Researcher: The target is an HxlR family transcriptional regulator from the Terrabacteria group, possibly just one domain: MTKITNCALTTTLNLIGGKYKIEILYYLTRGTKRFNELQKYLPKATAKVLSSKLKELEEDGFIDKKIYPVIPPKTEYSLTERGKSLAPLILAIYEWGTSYFKEIGHENLCNVEELERLNQLVKDR

The starting design is an 87-residue minibinder: SDAAMRERMREILGAAGGKISDEIFDFMFGDDDPDIELDDLGNFIQDKHDIDTFEDFERFLDRLRRESEEAADLIDELFRQVAAEAQ

Here is the predicted structure of the unmutated complex.
Amino acid sequence: MTKITNCALTTTLNLIGGKYKIEILYYLTRGTKRFNELQKYLPKATAKVLSSKLKELEEDGFIDKKIYPVIPPKTEYSLTERGKSLAPLILAIYEWGTSYFKEIGHENLCNVEELERLNQLVKDR
Amino acid sequence: SDAAMRERMREILGAAGGKISDEIFDFMFGDDDPDIELDDLGNFIQDKHDIDTFEDFERFLDRLRRESEEAADLIDELFRQVAAEAQ
Repeated sequence: MTKITNCALTTTLNLIGGKYKIEILYYLTRGTKRFNELQKYLPKATAKVLSSKLKELEEDGFIDKKIYPVIPPKTEYSLTERGKSLAPLILAIYEWGTSYFKEIGHENLCNVEELERLNQLVKDR
Repeated sequence: SDAAMRERMREILGAAGGKISDEIFDFMFGDDDPDIELDDLGNFIQDKHDIDTFEDFERFLDRLRRESEEAADLIDELFRQVAAEAQ
């Protein structure tokens, strides 16, 4: 359960901080994803940890879960409007990280197309 | 109910003694994570065993049945319960 404090910064970190939450939200900016697609994006996360983080994001209102009534059941995740409102923050984190990699001489596997996509998401909000 | 299903899973999967049964048991009851839900287990099984179609699911159940018929019946019931609750 996410703790809400008297500090907006602390509360924000409690909501979206920690392992995998920003990465999940970032991947979902690309559209609705099935559980196994998220798992492939985050191969270092165990299925139990991924499930736990998705449950927390759902409880905090950032993502919607949809289970289709078929056998086998299919579970999909997508951003809510609250989740989409994080796009400017995700872009800022991405930009800061890109600059940091240049500063330390680290190879950055992200490309200009991803930055352009994130900028467009922010504008379309 | 979900509680009744969890108790049956503990008994049946705990007694089955096979590789798939142990894998499911560990996901559901391993570690101290208190809130694994039935749909989470369904997602795990489907990802782990590359289950996309009904035919994939039937083949998976056949493999699980070789370990324990009760375990296979339980997982079949679980998938049907998750689908029914999705209505």

What does the site look like?

Modeller: The target offers basic side chains, including Lys48, Lys55 and Lys65, a helical patch around Phe35, and a hydrophobic loop from Pro69 to Pro73. All structures and binding effects here are computed, not measured. Each step is compared with the reference, the best design so far.

Researcher: What happens with proline in place of the binder's Asp26, tyrosine in place of Asp39 and leucine in place of Gln46?

Modeller: The design is predicted to bind much more weakly. Tyr39 trades a salt bridge with target Lys65 for a hydrogen bond and packing, while Leu46 cannot hydrogen-bond to the target's Pro73 backbone as glutamine does. Proline may also strain its helix.

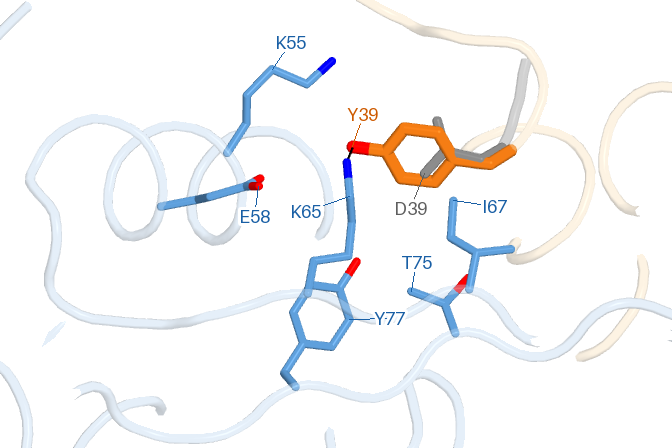
Tyrosine in place of Asp39 near target Lys65 and Ile67, with the old side chain gray, the new one orange and target residues blue. These views use one predicted model apiece and draw its polar contacts as dashes; only those that persist from model to model count as bonds in the text.

Researcher: Asparagine in place of Gly30, threonine in place of Glu37 and aspartate in place of Ala83?

Modeller: That comes out far behind in the prediction, with no reliable placement of the binder. Threonine cannot reproduce Glu37's salt bridge to target Lys55, and aspartate may suit the nonpolar target Pro69 poorly, but these are inferences.

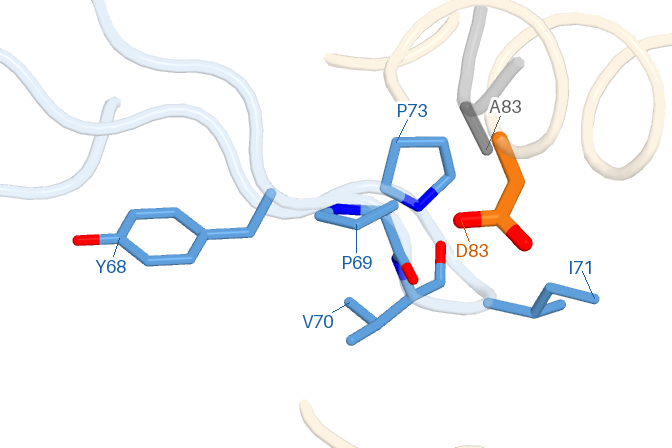
Aspartate in place of Ala83, with target Tyr68 to Ile71 and Pro73.

Researcher: Leucine in place of both Phe54 and Ala86?

Modeller: Predicted binding is much weaker. Phe54 rests against target Ile71, which leucine only grazes. Leu86 keeps alanine's contact with target Ile67 but loses Pro69, so both replacements reduce coverage of the loop.

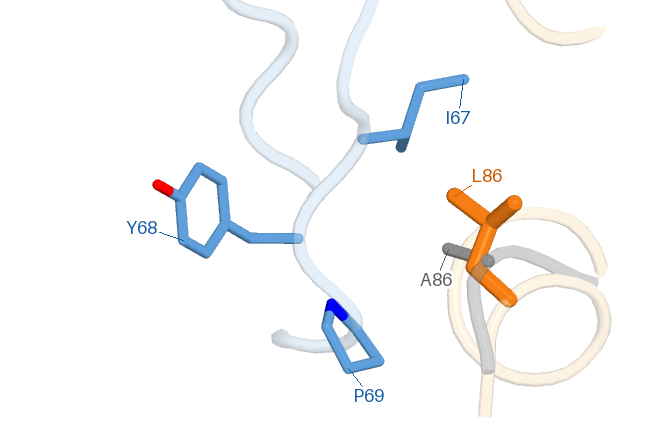
Leucine in place of Ala86, with target Ile67, Tyr68 and Pro69.

Researcher: Glutamine in place of Asp35 and threonine in place of Gln46?

Modeller: The pair falls far behind in the prediction. Neutral Gln35 gives up the salt bridge and backbone hydrogen bond with target Lys55. Threonine, perhaps too short, loses the hydrogen bond to the target's Pro73 backbone.

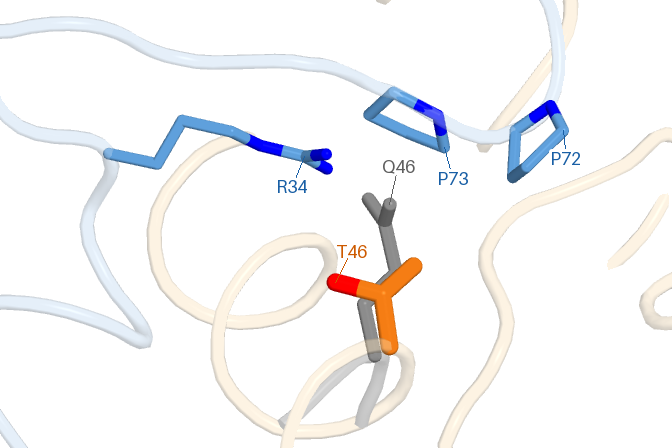
Threonine in place of Gln46, with target Arg34, Pro72 and Pro73.

Researcher: Tyrosine in place of Phe27, glutamine in place of Asn43 and histidine in place of Ala86?

Modeller: This variant is predicted to bind far more weakly, and its position is uncertain. In the reference, Asn43 lies against target Phe35 and hydrogen-bonds to Thr75. A longer amide might not fit, though any of the replacements could be responsible.

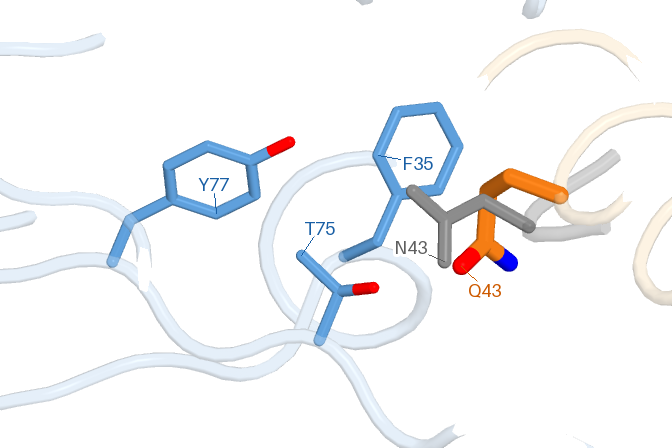
Glutamine in place of Asn43, with target Phe35, Thr75 and Tyr77.

Researcher: Tyrosine in place of Phe27 again, with tryptophan in place of Phe44?

Modeller: It comes out far behind in the prediction. Both phenylalanines cover target Ala47, which Trp44 hardly reaches. Tyr27 adds a hydrogen bond to the target's Lys48 backbone but stops packing against that residue. Binder Asp47 also leaves target Phe35 and Gln39, suggesting that the larger rings shift the fit.

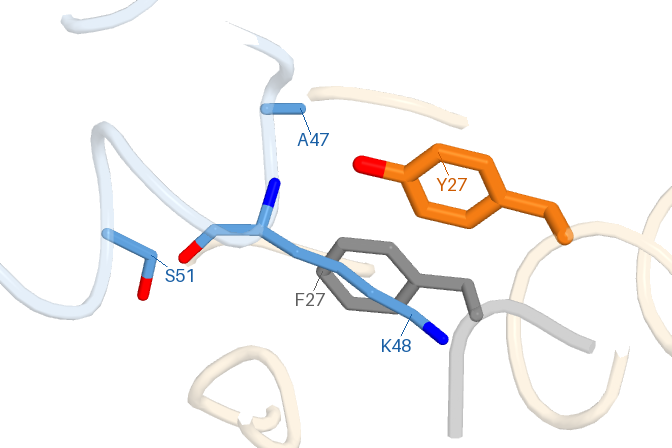
Tyrosine in place of Phe27, with target Ala47, Lys48 and Ser51.

Researcher: Tyrosine in place of Asp35 and leucine in place of Asp47?

Modeller: Much weaker binding is predicted, without a dependable arrangement of the complex. Tyrosine lacks the charge that pairs Asp35 with target Lys55. Asp47 sits against target Phe35, Asn36 and Gln39, a partly polar patch that may disfavor leucine.

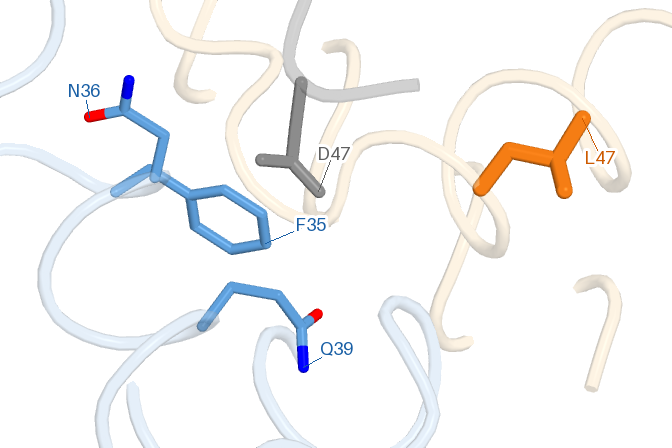
Leucine in place of Asp47, overlaid on the earlier design's pose, with target Phe35, Asn36 and Gln39.

Researcher: Serine in place of Asp35, leucine in place of Asp40 and tryptophan in place of Phe57?

Modeller: These come out behind in the prediction. Residue 40 swaps target Ser51 for Phe35 and Thr75, and Trp57 adds target Pro72 to Ile71. But Ser35 loses target Lys55, and the binder's Phe27 and Phe44 lose target Lys48 and Ala47 respectively, which may outweigh the new packing.

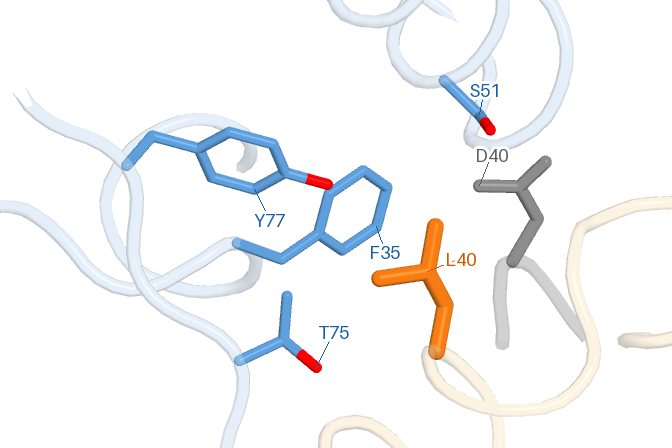
Leucine in place of Asp40, with target Phe35, Ser51, Thr75 and Tyr77.

Researcher: Valine in place of Ile51 and tyrosine in place of Phe54?

Modeller: The design is predicted to bind more weakly. The new side chains keep the old partners, target Pro72 and Ile71. Binder Asp47 slips off target Phe35, but otherwise the contacts offer little explanation.

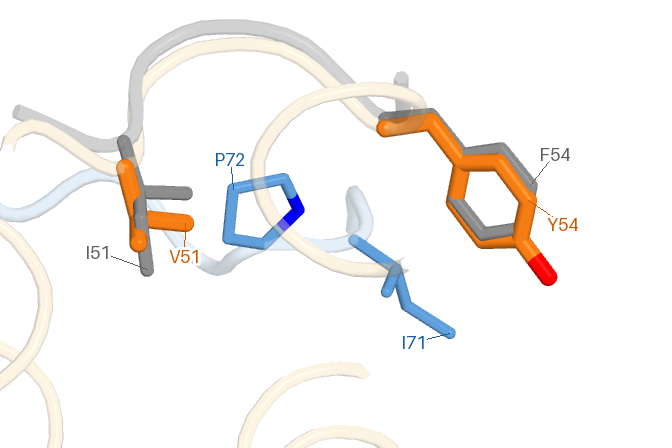
Valine in place of Ile51 and tyrosine in place of Phe54, with target Ile71 and Pro72.

Researcher: Aspartate in place of Lys19 and serine in place of Ile36?

Modeller: That lands far behind in the prediction, with no trustworthy binding pose. Ile36 lies against target Lys48, whose long carbon chain serine would probably cover poorly. Lys19 has no lasting target contact, so any effect there may be indirect.

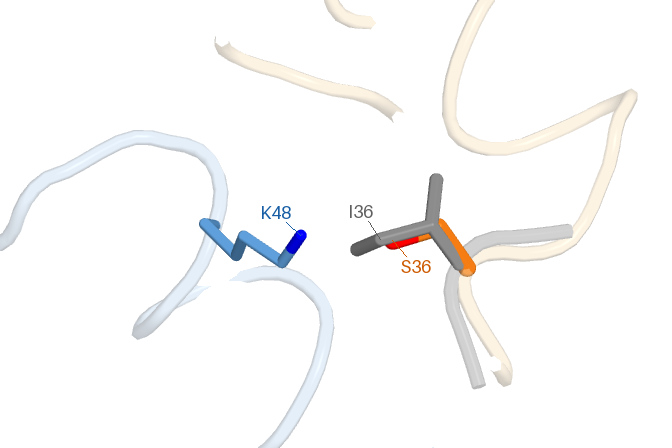
Serine in place of Ile36, with target Lys48.

Researcher: Tyrosine in place of Pro34 and valine in place of Gly42?

Modeller: This design is predicted to bind more tightly and becomes the reference. Neither original residue touches the target consistently. Now Tyr34, in a loop, spreads across target Lys48, Val49 and Ser52, while Val42, in the third helix, meets target Pro73. Both plausibly help by burying unused surface.

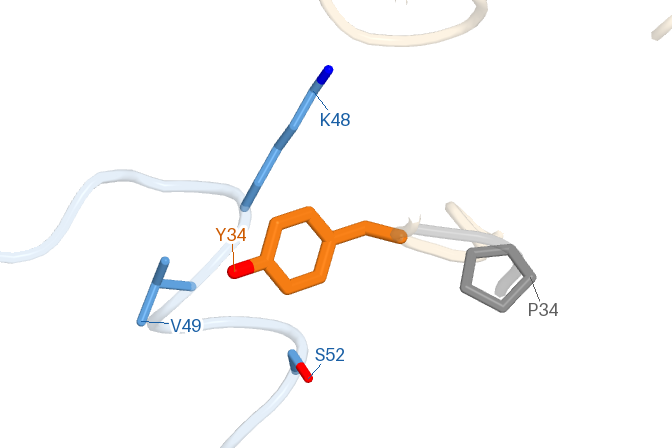
Tyrosine in place of Pro34, with target Lys48, Val49 and Ser52.

Researcher: From there, leucine in place of Asn43 and asparagine in place of Asp47?

Modeller: Predicted binding weakens. Leu43 still touches target Phe35 and Thr75 but cannot hydrogen-bond to the threonine. Asn47 retains target Phe35 while losing Asn36 and Gln39. The patch seems to need polar complementarity as well as packing.

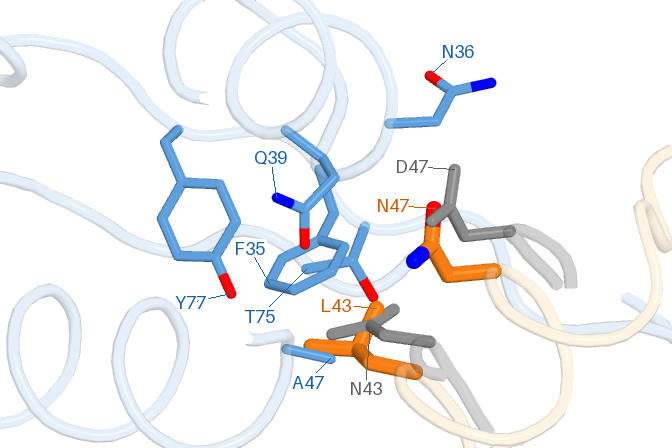
Leucine in place of Asn43 and asparagine in place of Asp47, with target Phe35, Asn36, Gln39 and Thr75.

Researcher: Alanine in place of Val42, glutamate in place of Ala86 and alanine in place of Gln87?

Modeller: They come out behind in the prediction. Ala42 only brushes target Pro73, Glu86 largely withdraws from Ile67, and residues 86 and 87 both lose target Pro69. Thinner coverage of the hydrophobic loop is a likely cause.

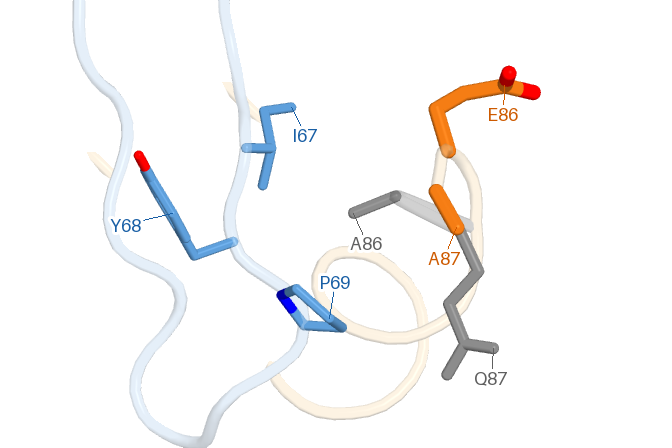
Glutamate in place of Ala86 and alanine in place of Gln87, with target Ile67, Tyr68 and Pro69.

Researcher: Serine in place of Asp39, asparagine in place of Gln46 and valine in place of Ile51?

Modeller: The combination comes out ahead in the prediction and becomes the reference, keeping Tyr34 and Val42. Ser39 hydrogen-bonds to target Lys65 instead of forming a salt bridge, and binder Glu37 and Asp40 now pair with that lysine. Perhaps serine leaves them room that tyrosine does not. Asn46 preserves the bond to the target's Pro73 backbone, and Val51 still meets Pro72. No single replacement can take the credit.

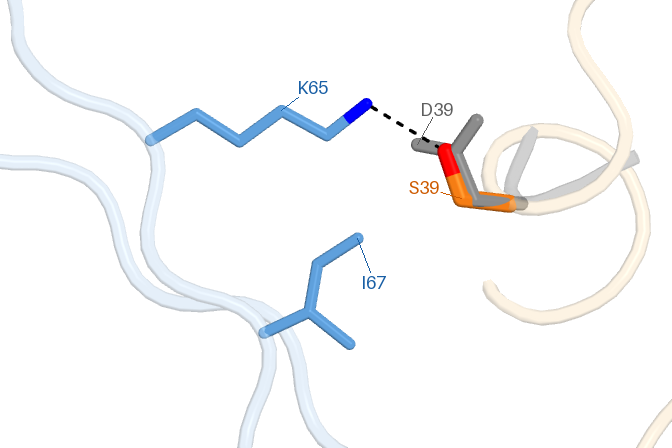
Serine in place of Asp39, with target Lys65 and Ile67.

Researcher: Tryptophan in place of Phe27, glutamine in place of Glu37 and isoleucine in place of Gln87?

Modeller: Weaker binding is predicted. Trp27 keeps phenylalanine's contacts, but Gln37 exchanges salt bridges with target Lys55 and Lys65 for a hydrogen bond to Lys65. Binder Asp40 loses its salt bridge too, and Ile87 scarcely reaches target Pro69. The lost charge pairing may matter most.

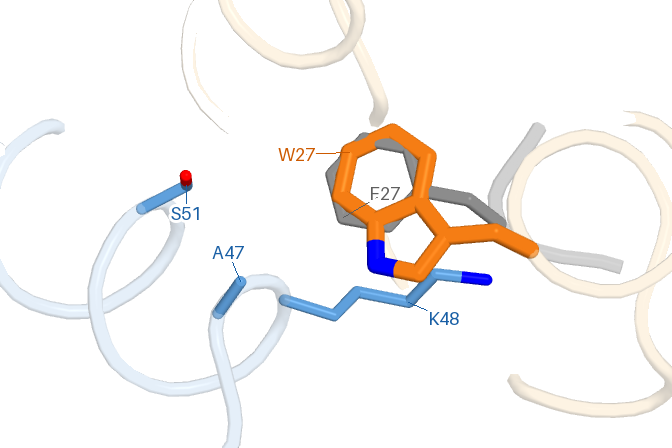
Tryptophan in place of Phe27, with target Ala47, Lys48 and Ser51.

Researcher: Glutamate in place of Phe27 and tyrosine in place of Ala86?

Modeller: This ends up far behind in the prediction. Glu27 keeps the backbone hydrogen bond to target Lys48 but loses the ring's packing against it and Ala47, and forms no salt bridge. Tyr86 loses target Pro69, and binder Asp35 no longer pairs with target Lys55.

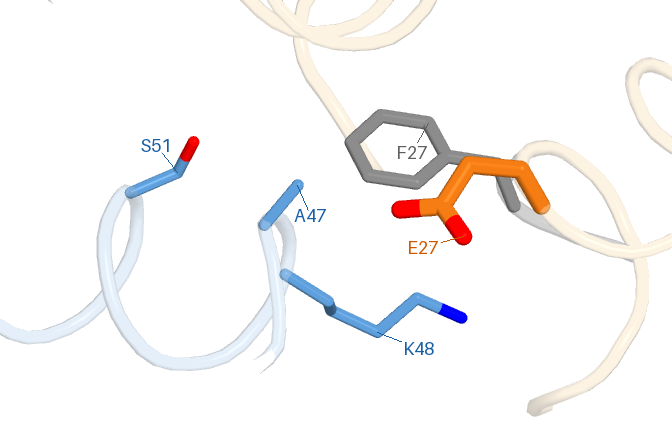
Glutamate in place of Phe27, with target Ala47, Lys48 and Ser51.

Researcher: Which design is best overall?

Modeller: The one carrying Tyr34, Ser39, Val42, Asn46 and Val51. It is predicted to bind much more tightly than the start, with a confidently modelled interface: SDAAMRERMREILGAAGGKISDEIFDFMFGDDDYDIELSDLVNFINDKHDVDTFEDFERFLDRLRRESEEAADLIDELFRQVAAEAQ

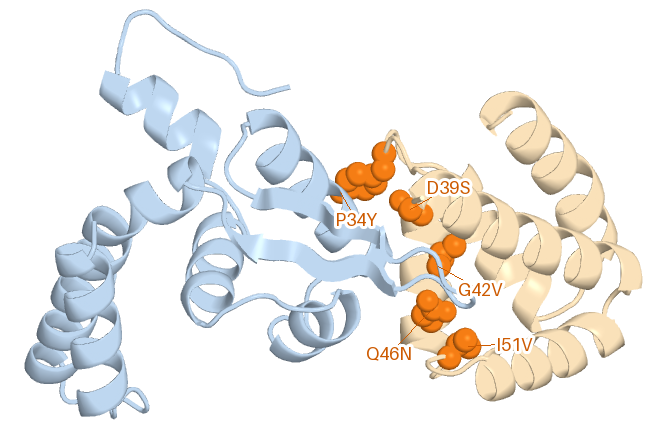
The final complex, target pale blue and binder pale orange, with side chains that differ from the start as orange spheres.

Researcher: What does this target want from a binder?

Modeller: The replacements always come in groups, so rules for single positions are inferences. The predictions favor binder acids at 35, 37, 40 and 52, facing target Lys55, Lys65, Arg34 and Lys74. They favor Phe27, Tyr34, Ile36 and Phe44 around target Ala47 and Lys48, and nonpolar Val42, Val51, Phe54, Phe57 and Phe79 along the target's proline-rich loop.

They also favor precise polar partners: Ser39 for target Lys65, Asn43 for Thr75, an amide at 46 for the Pro73 backbone, and Asp47 beside Asn36 and Gln39. They argue against neutralizing the binder's Asp35 or Glu37, exchanging its interface phenylalanines, or putting bulky or charged side chains at Ala83 and Ala86.